The LYR motif containing domain-containing protein from Mesangiospermae posed a problem of mixed chemistry. Its largely helical surface placed oily side chains beside charged ones, so a binder covering the former risked stripping water from the latter. All structures and binding effects described here came from computational prediction, and none from laboratory measurement.

Target sequence: MRGGLIWATADDLAKNRGRVLSLYRQILRSLNSPALPFSLAVRLQKKAEVRAMFMLGSEEQSLHNIQDLIDAAEYSLSVLRKGEIP

Starting minibinder, 93 residues: SKRAKLDALEAKVEKFMEDNKNIDFNSIEELRKMMKQLGEIEEKIVAIKADDDDEEEAAALVEKLISFFKNPNPGHFFLNVYIMARLRRLLRQ

A model of the two together, with the target as the first chain:
């Protein structure tokens, strides 16, 4: 208890919140693209997977893990825009 | 002791992989439980890496986890990208 404080400060979370929400929205929008070779059922499943990733990632208290979530989201978005998602 | 902690961590990693090899990706509660277990393992690995004598063995555990998420989970791309980013950062440090 007398040890250090939190590792992700309120300022750290605020700086990243806007970026996280923006990436979340962009990924969901990209999954709607008719250029992707997904049936409706697959699109809905992929959206559920993305929602789970961001829900679980939003529960993180570590600045490093929040930064890893942003990096993973940026990579996922780039792959989606190239049409290369497996 | 350091050896006892490493042995317990190895057993924890093996149990983690066995318990989650058939995880239901439609169950947010199962995924949440898995992520909590993974976080606990990651914290213990960081603690062991602080002891220079065990860094190579800690890296071997991270490589096992990387292989687990790379091979047996082909249908959950987005969450695995996130998990792999965490594990690769842990390996580099």
């Amino acid at each position: 208890m007398r040890g250090g404080l939190i590792w992700a400060t309120a300022d750290d979370l605020a700086k990243n919140r806007g970026r996280v929400l923006s990436l979340y929205r962009q990924i969901l929008r990209s999954l709607n693209s008719p250029a992707l070779p997904f049936s409706l059922a697959v699109r809905l499943q992929k959206k559920a997977e993305v929602r789970a990733m961001f829900m679980l990632g939003s529960e993180e208290q570590s600045l490093h893990n929040i930064q890893d979530l942003i990096d993973a989201a940026e990579y996922s978005l780039s792959v989606l825009r190239k049409g290369e998602i497996p | 002791s350091k050896r006892a902690k490493l042995d317990a961590l190895e057993a924890k990693v093996e149990k983690f992989m066995e318990d989650n090899k058939n995880i239901d990706f439609n169950s947010i509660e199962e995924l949440r439980k898995m992520m909590k277990q993974l976080g606990e393992i990651e914290e213990k690995i960081v603690a062991i890496k602080a002891d220079d004598d065990d860094e190579e063995e800690a890296a071997a555990l991270v490589e096992k986890l990387i292989s687990f998420f790379k091979n047996p989970n082909p249908g959950h791309f987005f969450l695995n990208v996130y998990i792999m980013a965490r594990l690769r950062r842990l390996l580099r440090q």

Two binder helices formed the initial interface. On helix 2, I28, L31, R32 and M35 gathered around target L56. On helix 4, F77, F78, L79, V81 and Y82 covered a mostly nonpolar patch that included target M53 and A72, while binder R86 and R89 paired with target E60 and D68. Each round changed the running best, initially this starting design.

In round 1, engineering L79→F + R86→S into the binder was predicted to make it a looser partner. F79 kept the leucine's contacts with target M53 and L56 and added E49 and A52. Serine, however, lost the arginine's salt bridge to target E60 and only grazed D68. The missing charge pair plausibly outweighed the extra packing.

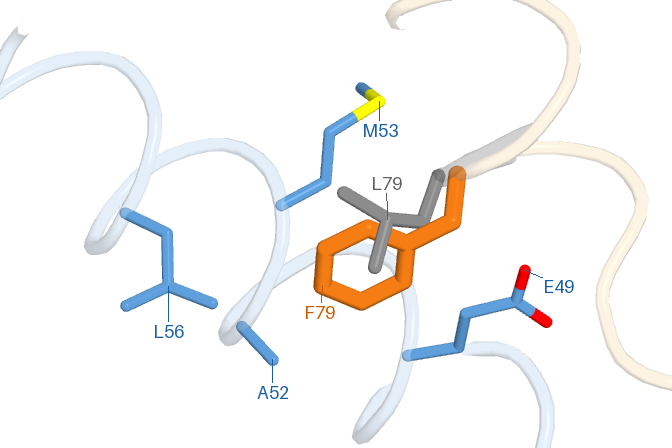
L79→F beside target E49, A52, M53 and L56, with the old side chain gray, the new one orange and target residues blue. Dashes in these pictures mark polar contacts in a single prediction; the text counts only contacts that most of the models share.

Round 2, R32→A + F78→L, was expected to weaken binding. Alanine gave up the salt bridge to target E59. L78 still met target V50 and M53, but traded K46, S76, L80 and I85 for F54, A72 and A73. Either the lost charge or the rearranged packing could have been responsible.

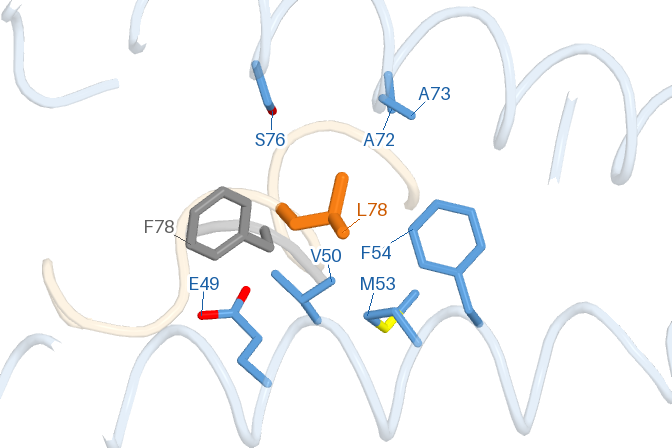
F78→L among target V50, M53, F54, A72 and A73.

The L79→Y + Y82→R variant of round 3, modelled with the target, seemed a far weaker binder. Y79 retained the leucine's partners. R82 formed a salt bridge with target E60 but abandoned D68 and L69, against which the tyrosine had rested. A charge pair was perhaps poor compensation for a ring in this partly oily spot.

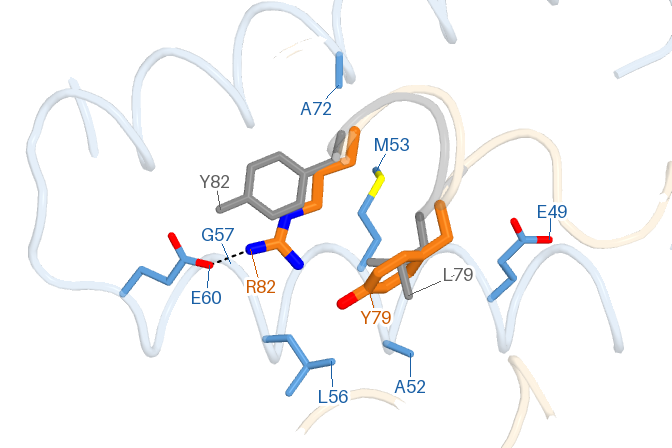
Y82→R and L79→Y near target M53, L56, E60 and A72.

For round 4, A8→K + V62→G, the model indicated essentially unaltered binding. These positions, on binder helices 1 and 3, had no lasting contact with the target before or after, which probably explained the indifference. Neither change was kept.

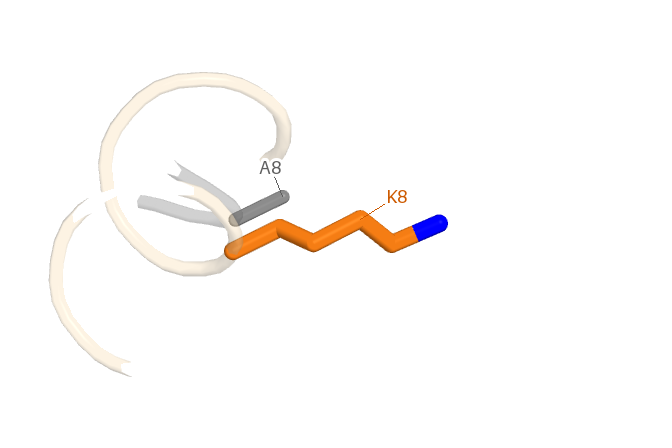
A8→K, with no target residue near enough to draw.

As a result of M35→E + F77→M in round 5, much predicted affinity was lost. M77 preserved the contacts with target I85 and P86. At binder position 35, though, a methionine lying against target L56 became a carboxylate close to target E60, and binder R86 lost its bridge to that glutamate. Repulsion between like charges was a likely contributor.

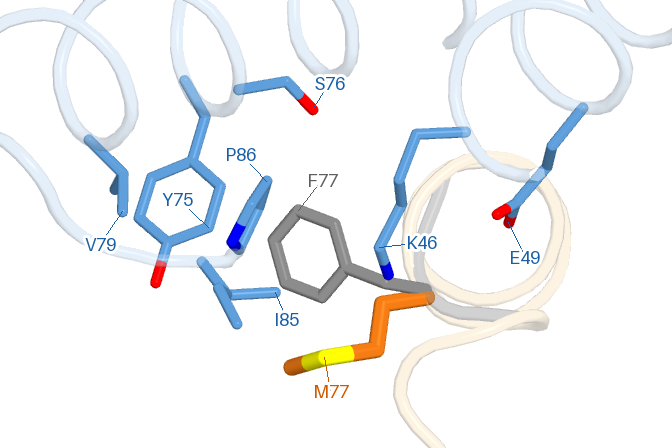
F77→M beside target E49, I85 and P86.

Introducing F78→T + R89→T in round 6 gave a much looser partner in the prediction. Of the phenylalanine's broad pocket, T78 reached only target V50 and M53. T89 still touched target H64 but lost the salt bridge to D68 and the hydrogen bond to N65. Threonine appeared too short for either job.

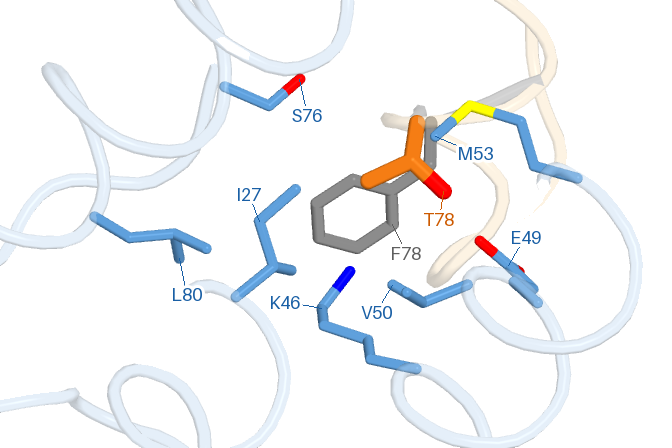
F78→T amid target K46, V50, M53, S76 and L80.

Round 7, G75→D + L79→F, was expected to leave binding about as it was. Binder loop position 75 only brushed target E49 with either residue, while F79 again added contacts with target E49 and A52. This apparent tolerance of F79 pointed to R86→S as the likelier liability in round 1. The starting design remained the running best.

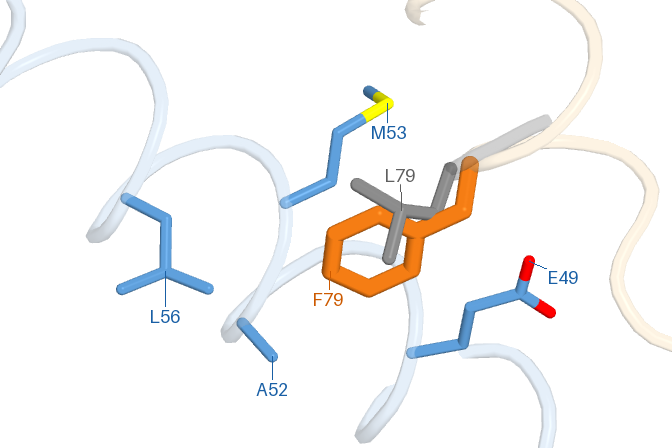
L79→F against target E49, A52, M53 and L56.

Modelled in complex, round 8's R32→Q + F78→N variant looked a far weaker binder. It could not be placed reliably, so no new contacts were available to explain the result. Chemically, it removed the charge that had paired with target E59 and offered a small polar amide to a mostly oily pocket.

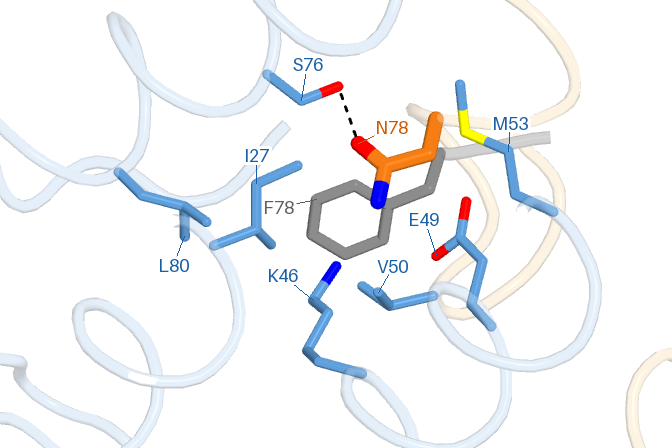
F78→N with target V50, M53, S76 and L80.

The computed outcome of I28→P + V81→P in round 9 was severely impaired binding. P28 kept target A52 but lost M55 and L56, and P81 kept target Y75 but lost A72. The binder shifted, drawing its F78 away from target K46, S76 and L80. Proline lacks a backbone amide hydrogen and may have distorted both contact helices.

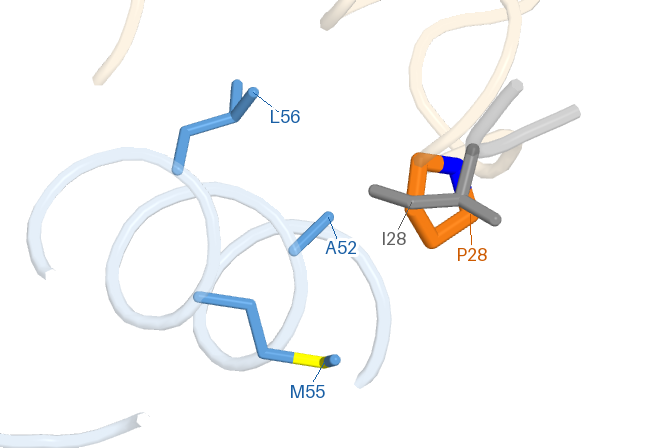
I28→P beside target A52, M55 and L56.

With R32→Q + F78→W in round 10, predicted affinity fell. Glutamine replaced the salt bridge to target E59 with a hydrogen bond. W78 reached target I27 and bonded to the backbone of L69, but left K46, S76, L80 and I85. Since round 8 shared R32→Q, the milder loss here favored tryptophan over asparagine, presumably for its nonpolar bulk.

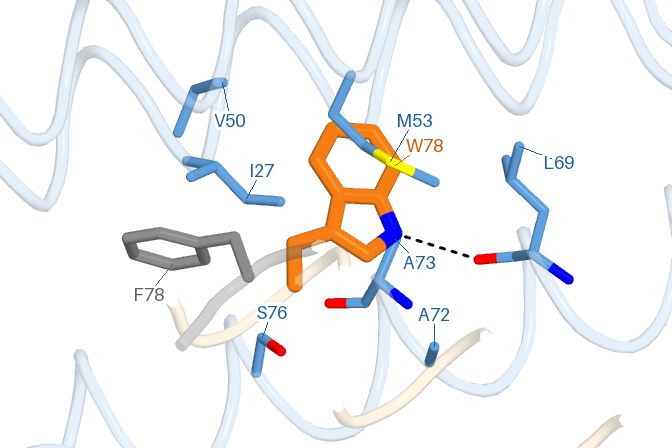
F78→W among target I27, V50, M53, L69 and A72.

Building in V81→L + Y82→I in round 11 was predicted to yield a looser partner. L81 met the same target residues as valine, A72 and Y75. I82 held target M53 and L69 but no longer reached D68 or A72. Together with round 3, this suggested that binder position 82 benefited from a broad ring.

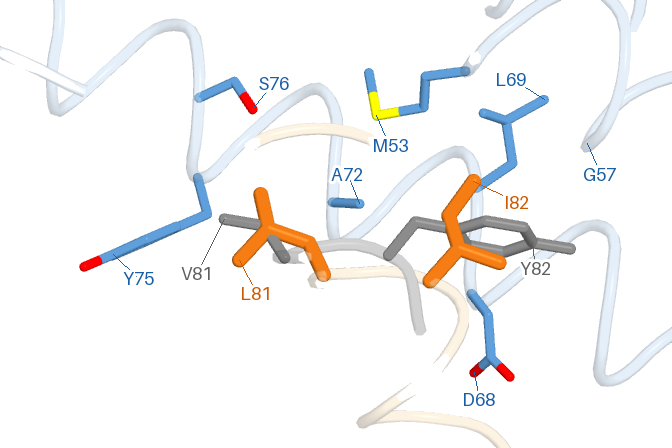
Y82→I and V81→L near target M53, L69, A72 and Y75.

Round 12, L31→I + F77→N, was expected to make little difference to binding, and was not carried forward. Binder I31 still leaned on target L56. N77 kept target I85 and replaced packing against P86 with hydrogen bonds to that residue's backbone and to target K46. Polar bonds could apparently stand in for a ring here.

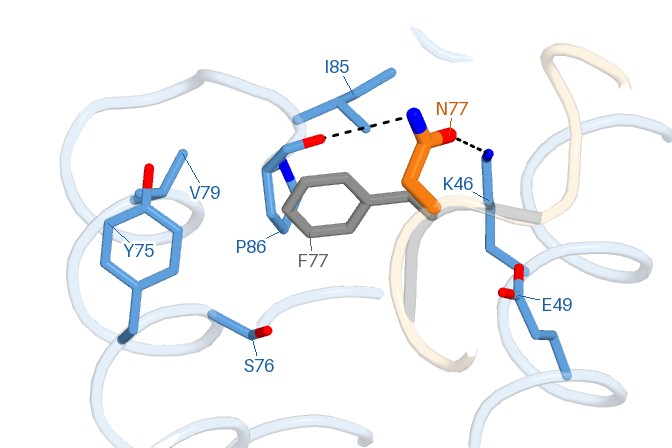
F77→N beside target K46, E49, I85 and P86.

In round 13, the modelled E42→V + F78→Y variant seemed a much weaker binder. Valine lost the glutamate's faint contact with target N65. Y78 bonded to the backbone of target L69 and left V50, S76 and L80; the binder moved, and its R86 parted from target E60. The added hydroxyl may have favored a different seat for the ring, although its effect was not isolated.

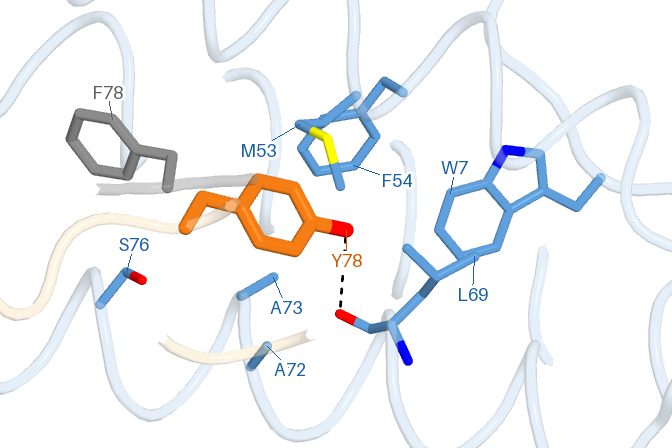
F78→Y among target M53, F54, L69, A72 and A73.

For V46→Y + A85→M in round 14, the model reported improved binding. On helix 2, where valine had made no stable contact, Y46 reached target loop residues G4 and L5. On helix 4, where alanine had merely skimmed target D68, M85 lay across D68, D71 and A72. Binder R89 lost its hydrogen bond to target N65, but the wider footprint evidently compensated. Neither change could be credited alone, and both entered the running best.

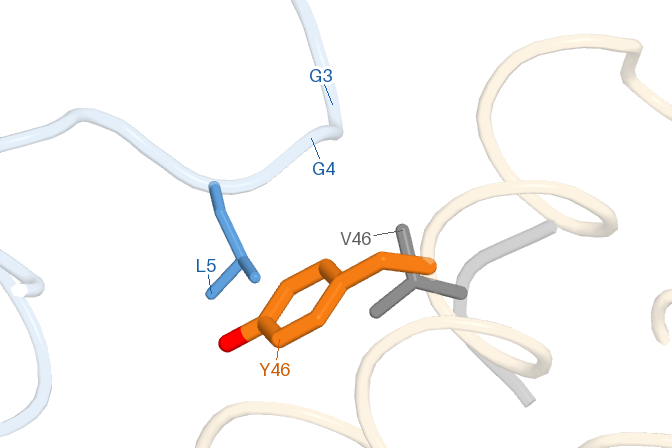
V46→Y beside target G3, G4 and L5.

Through E42→Q + Y82→W in round 15, predicted affinity was gained. Q42 turned a marginal contact with target N65 into a hydrogen bond and removed a negative charge near an acidic surface. W82 kept the tyrosine's contacts with target M53, G57, D68 and L69 and its bond to the N65 backbone, while exchanging A72 for L56. Binder L31, M35 and L79 let go of target L56, and the backbone of binder residues 76 to 78 gained hydrogen bonds to target E49. The larger ring and the new polar bonds may both have helped, and the pair joined the running best.

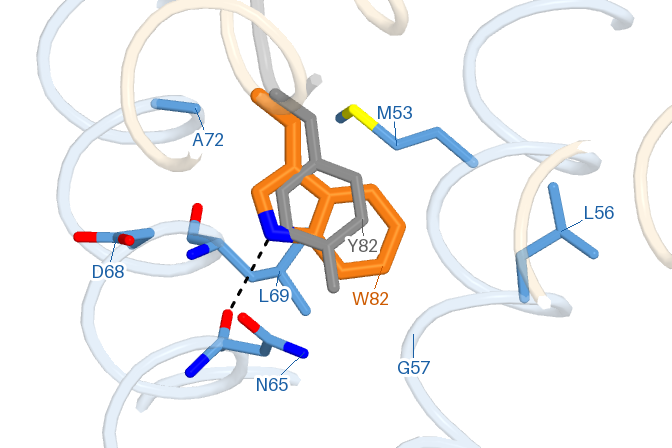
Y82→W amid target M53, L56, G57, N65, D68 and L69.

Adding I28→F + G75→Y in round 16 left a roughly unchanged partner in the prediction. F28 covered the same target residues as isoleucine, A52, M55 and L56, while Y75 lost the glycine's glancing contacts with target Q45, K46 and E49. The larger side chains found no new partners, and neither was kept.

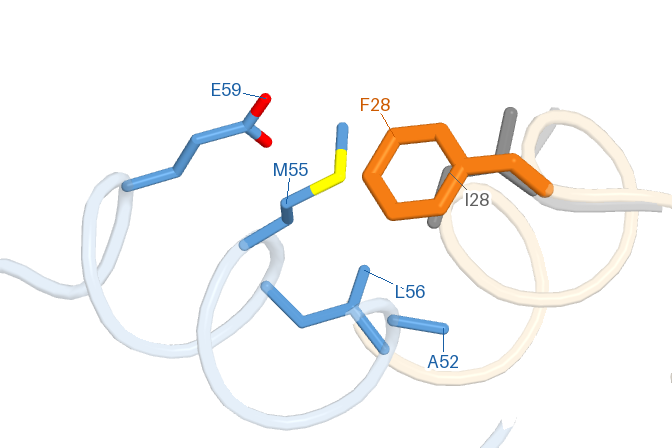
I28→F against target A52, M55, L56 and E59.

Round 17, L79→K + R86→E, was expected to weaken binding sharply. No dependable arrangement of the complex emerged, so any explanation rested on the old contacts. Lysine put a charge where leucine had touched target M53, and glutamate reversed the charge facing target E60 and D68, probably turning attraction into repulsion.

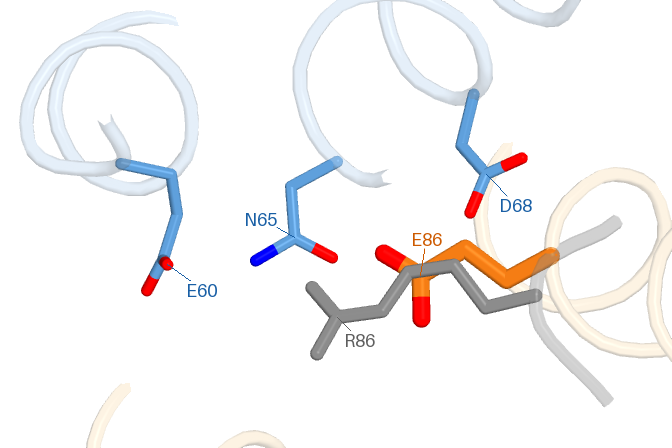
R86→E with target E60, N65 and D68.

The I28→M + L79→H variant of round 18 appeared, when modelled, to be a weaker binder. M28 kept target A52, M55 and L56. H79 kept target M53 and the backbone bond to E49, adding packing against E49 and A52, while binder E43 lost target L5. These contacts did not clearly explain the decline, and the changes were dropped.

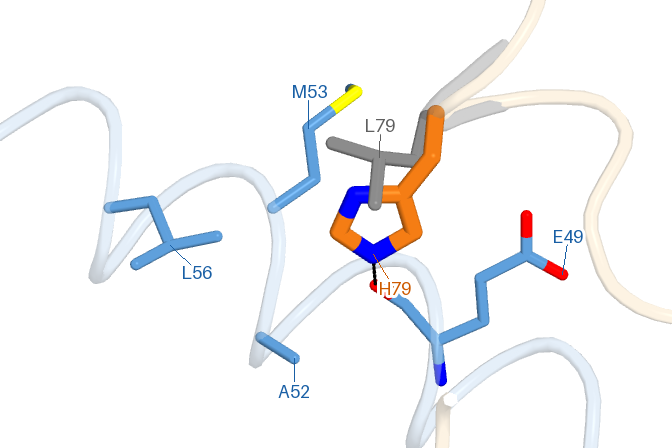
L79→H beside target E49, A52, M53 and L56.

The best design overall was therefore that of round 15, carrying E42→Q + V46→Y + Y82→W + A85→M. It was predicted to bind far better than the start, with a confidently modelled interface.

Final sequence: SKRAKLDALEAKVEKFMEDNKNIDFNSIEELRKMMKQLGEIQEKIYAIKADDDDEEEAAALVEKLISFFKNPNPGHFFLNVWIMMRLRRLLRQ

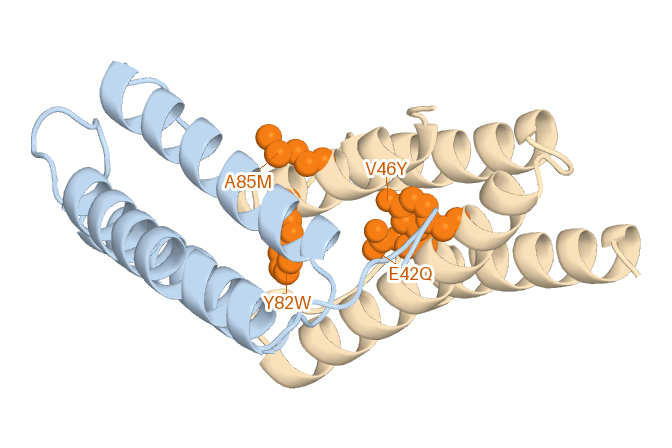
The whole final complex, with the target pale blue, the binder pale orange and the side chains that differ from the start as orange spheres.

Because changes came in pairs, the preferences of single positions remained inferences. The predictions favored a nonpolar core on binder helix 4: phenylalanine at 78 against target V50, M53 and L80, a large aromatic such as tryptophan at 82, leucine or phenylalanine at 79, valine at 81 and a long methionine at 85. On helix 2, they favored a hydrophobic residue at 28, a neutral amide at 42 for target N65, and tyrosine at 46 for the target's G4 and L5. Around this core, binder arginines at 32, 86 and 89 matched target E59, E60 and D68, and the backbone at the start of helix 4 bonded to target E49.

Binder positions 31, 75 and 77 tolerated some variation, as did the noncontacting 8 and 62. The predictions disfavored designs that replaced F78, removed the ring at 82, gave up the interface arginines, put lysine or histidine at 79, placed an acid near target E60, or introduced proline into the contact helices.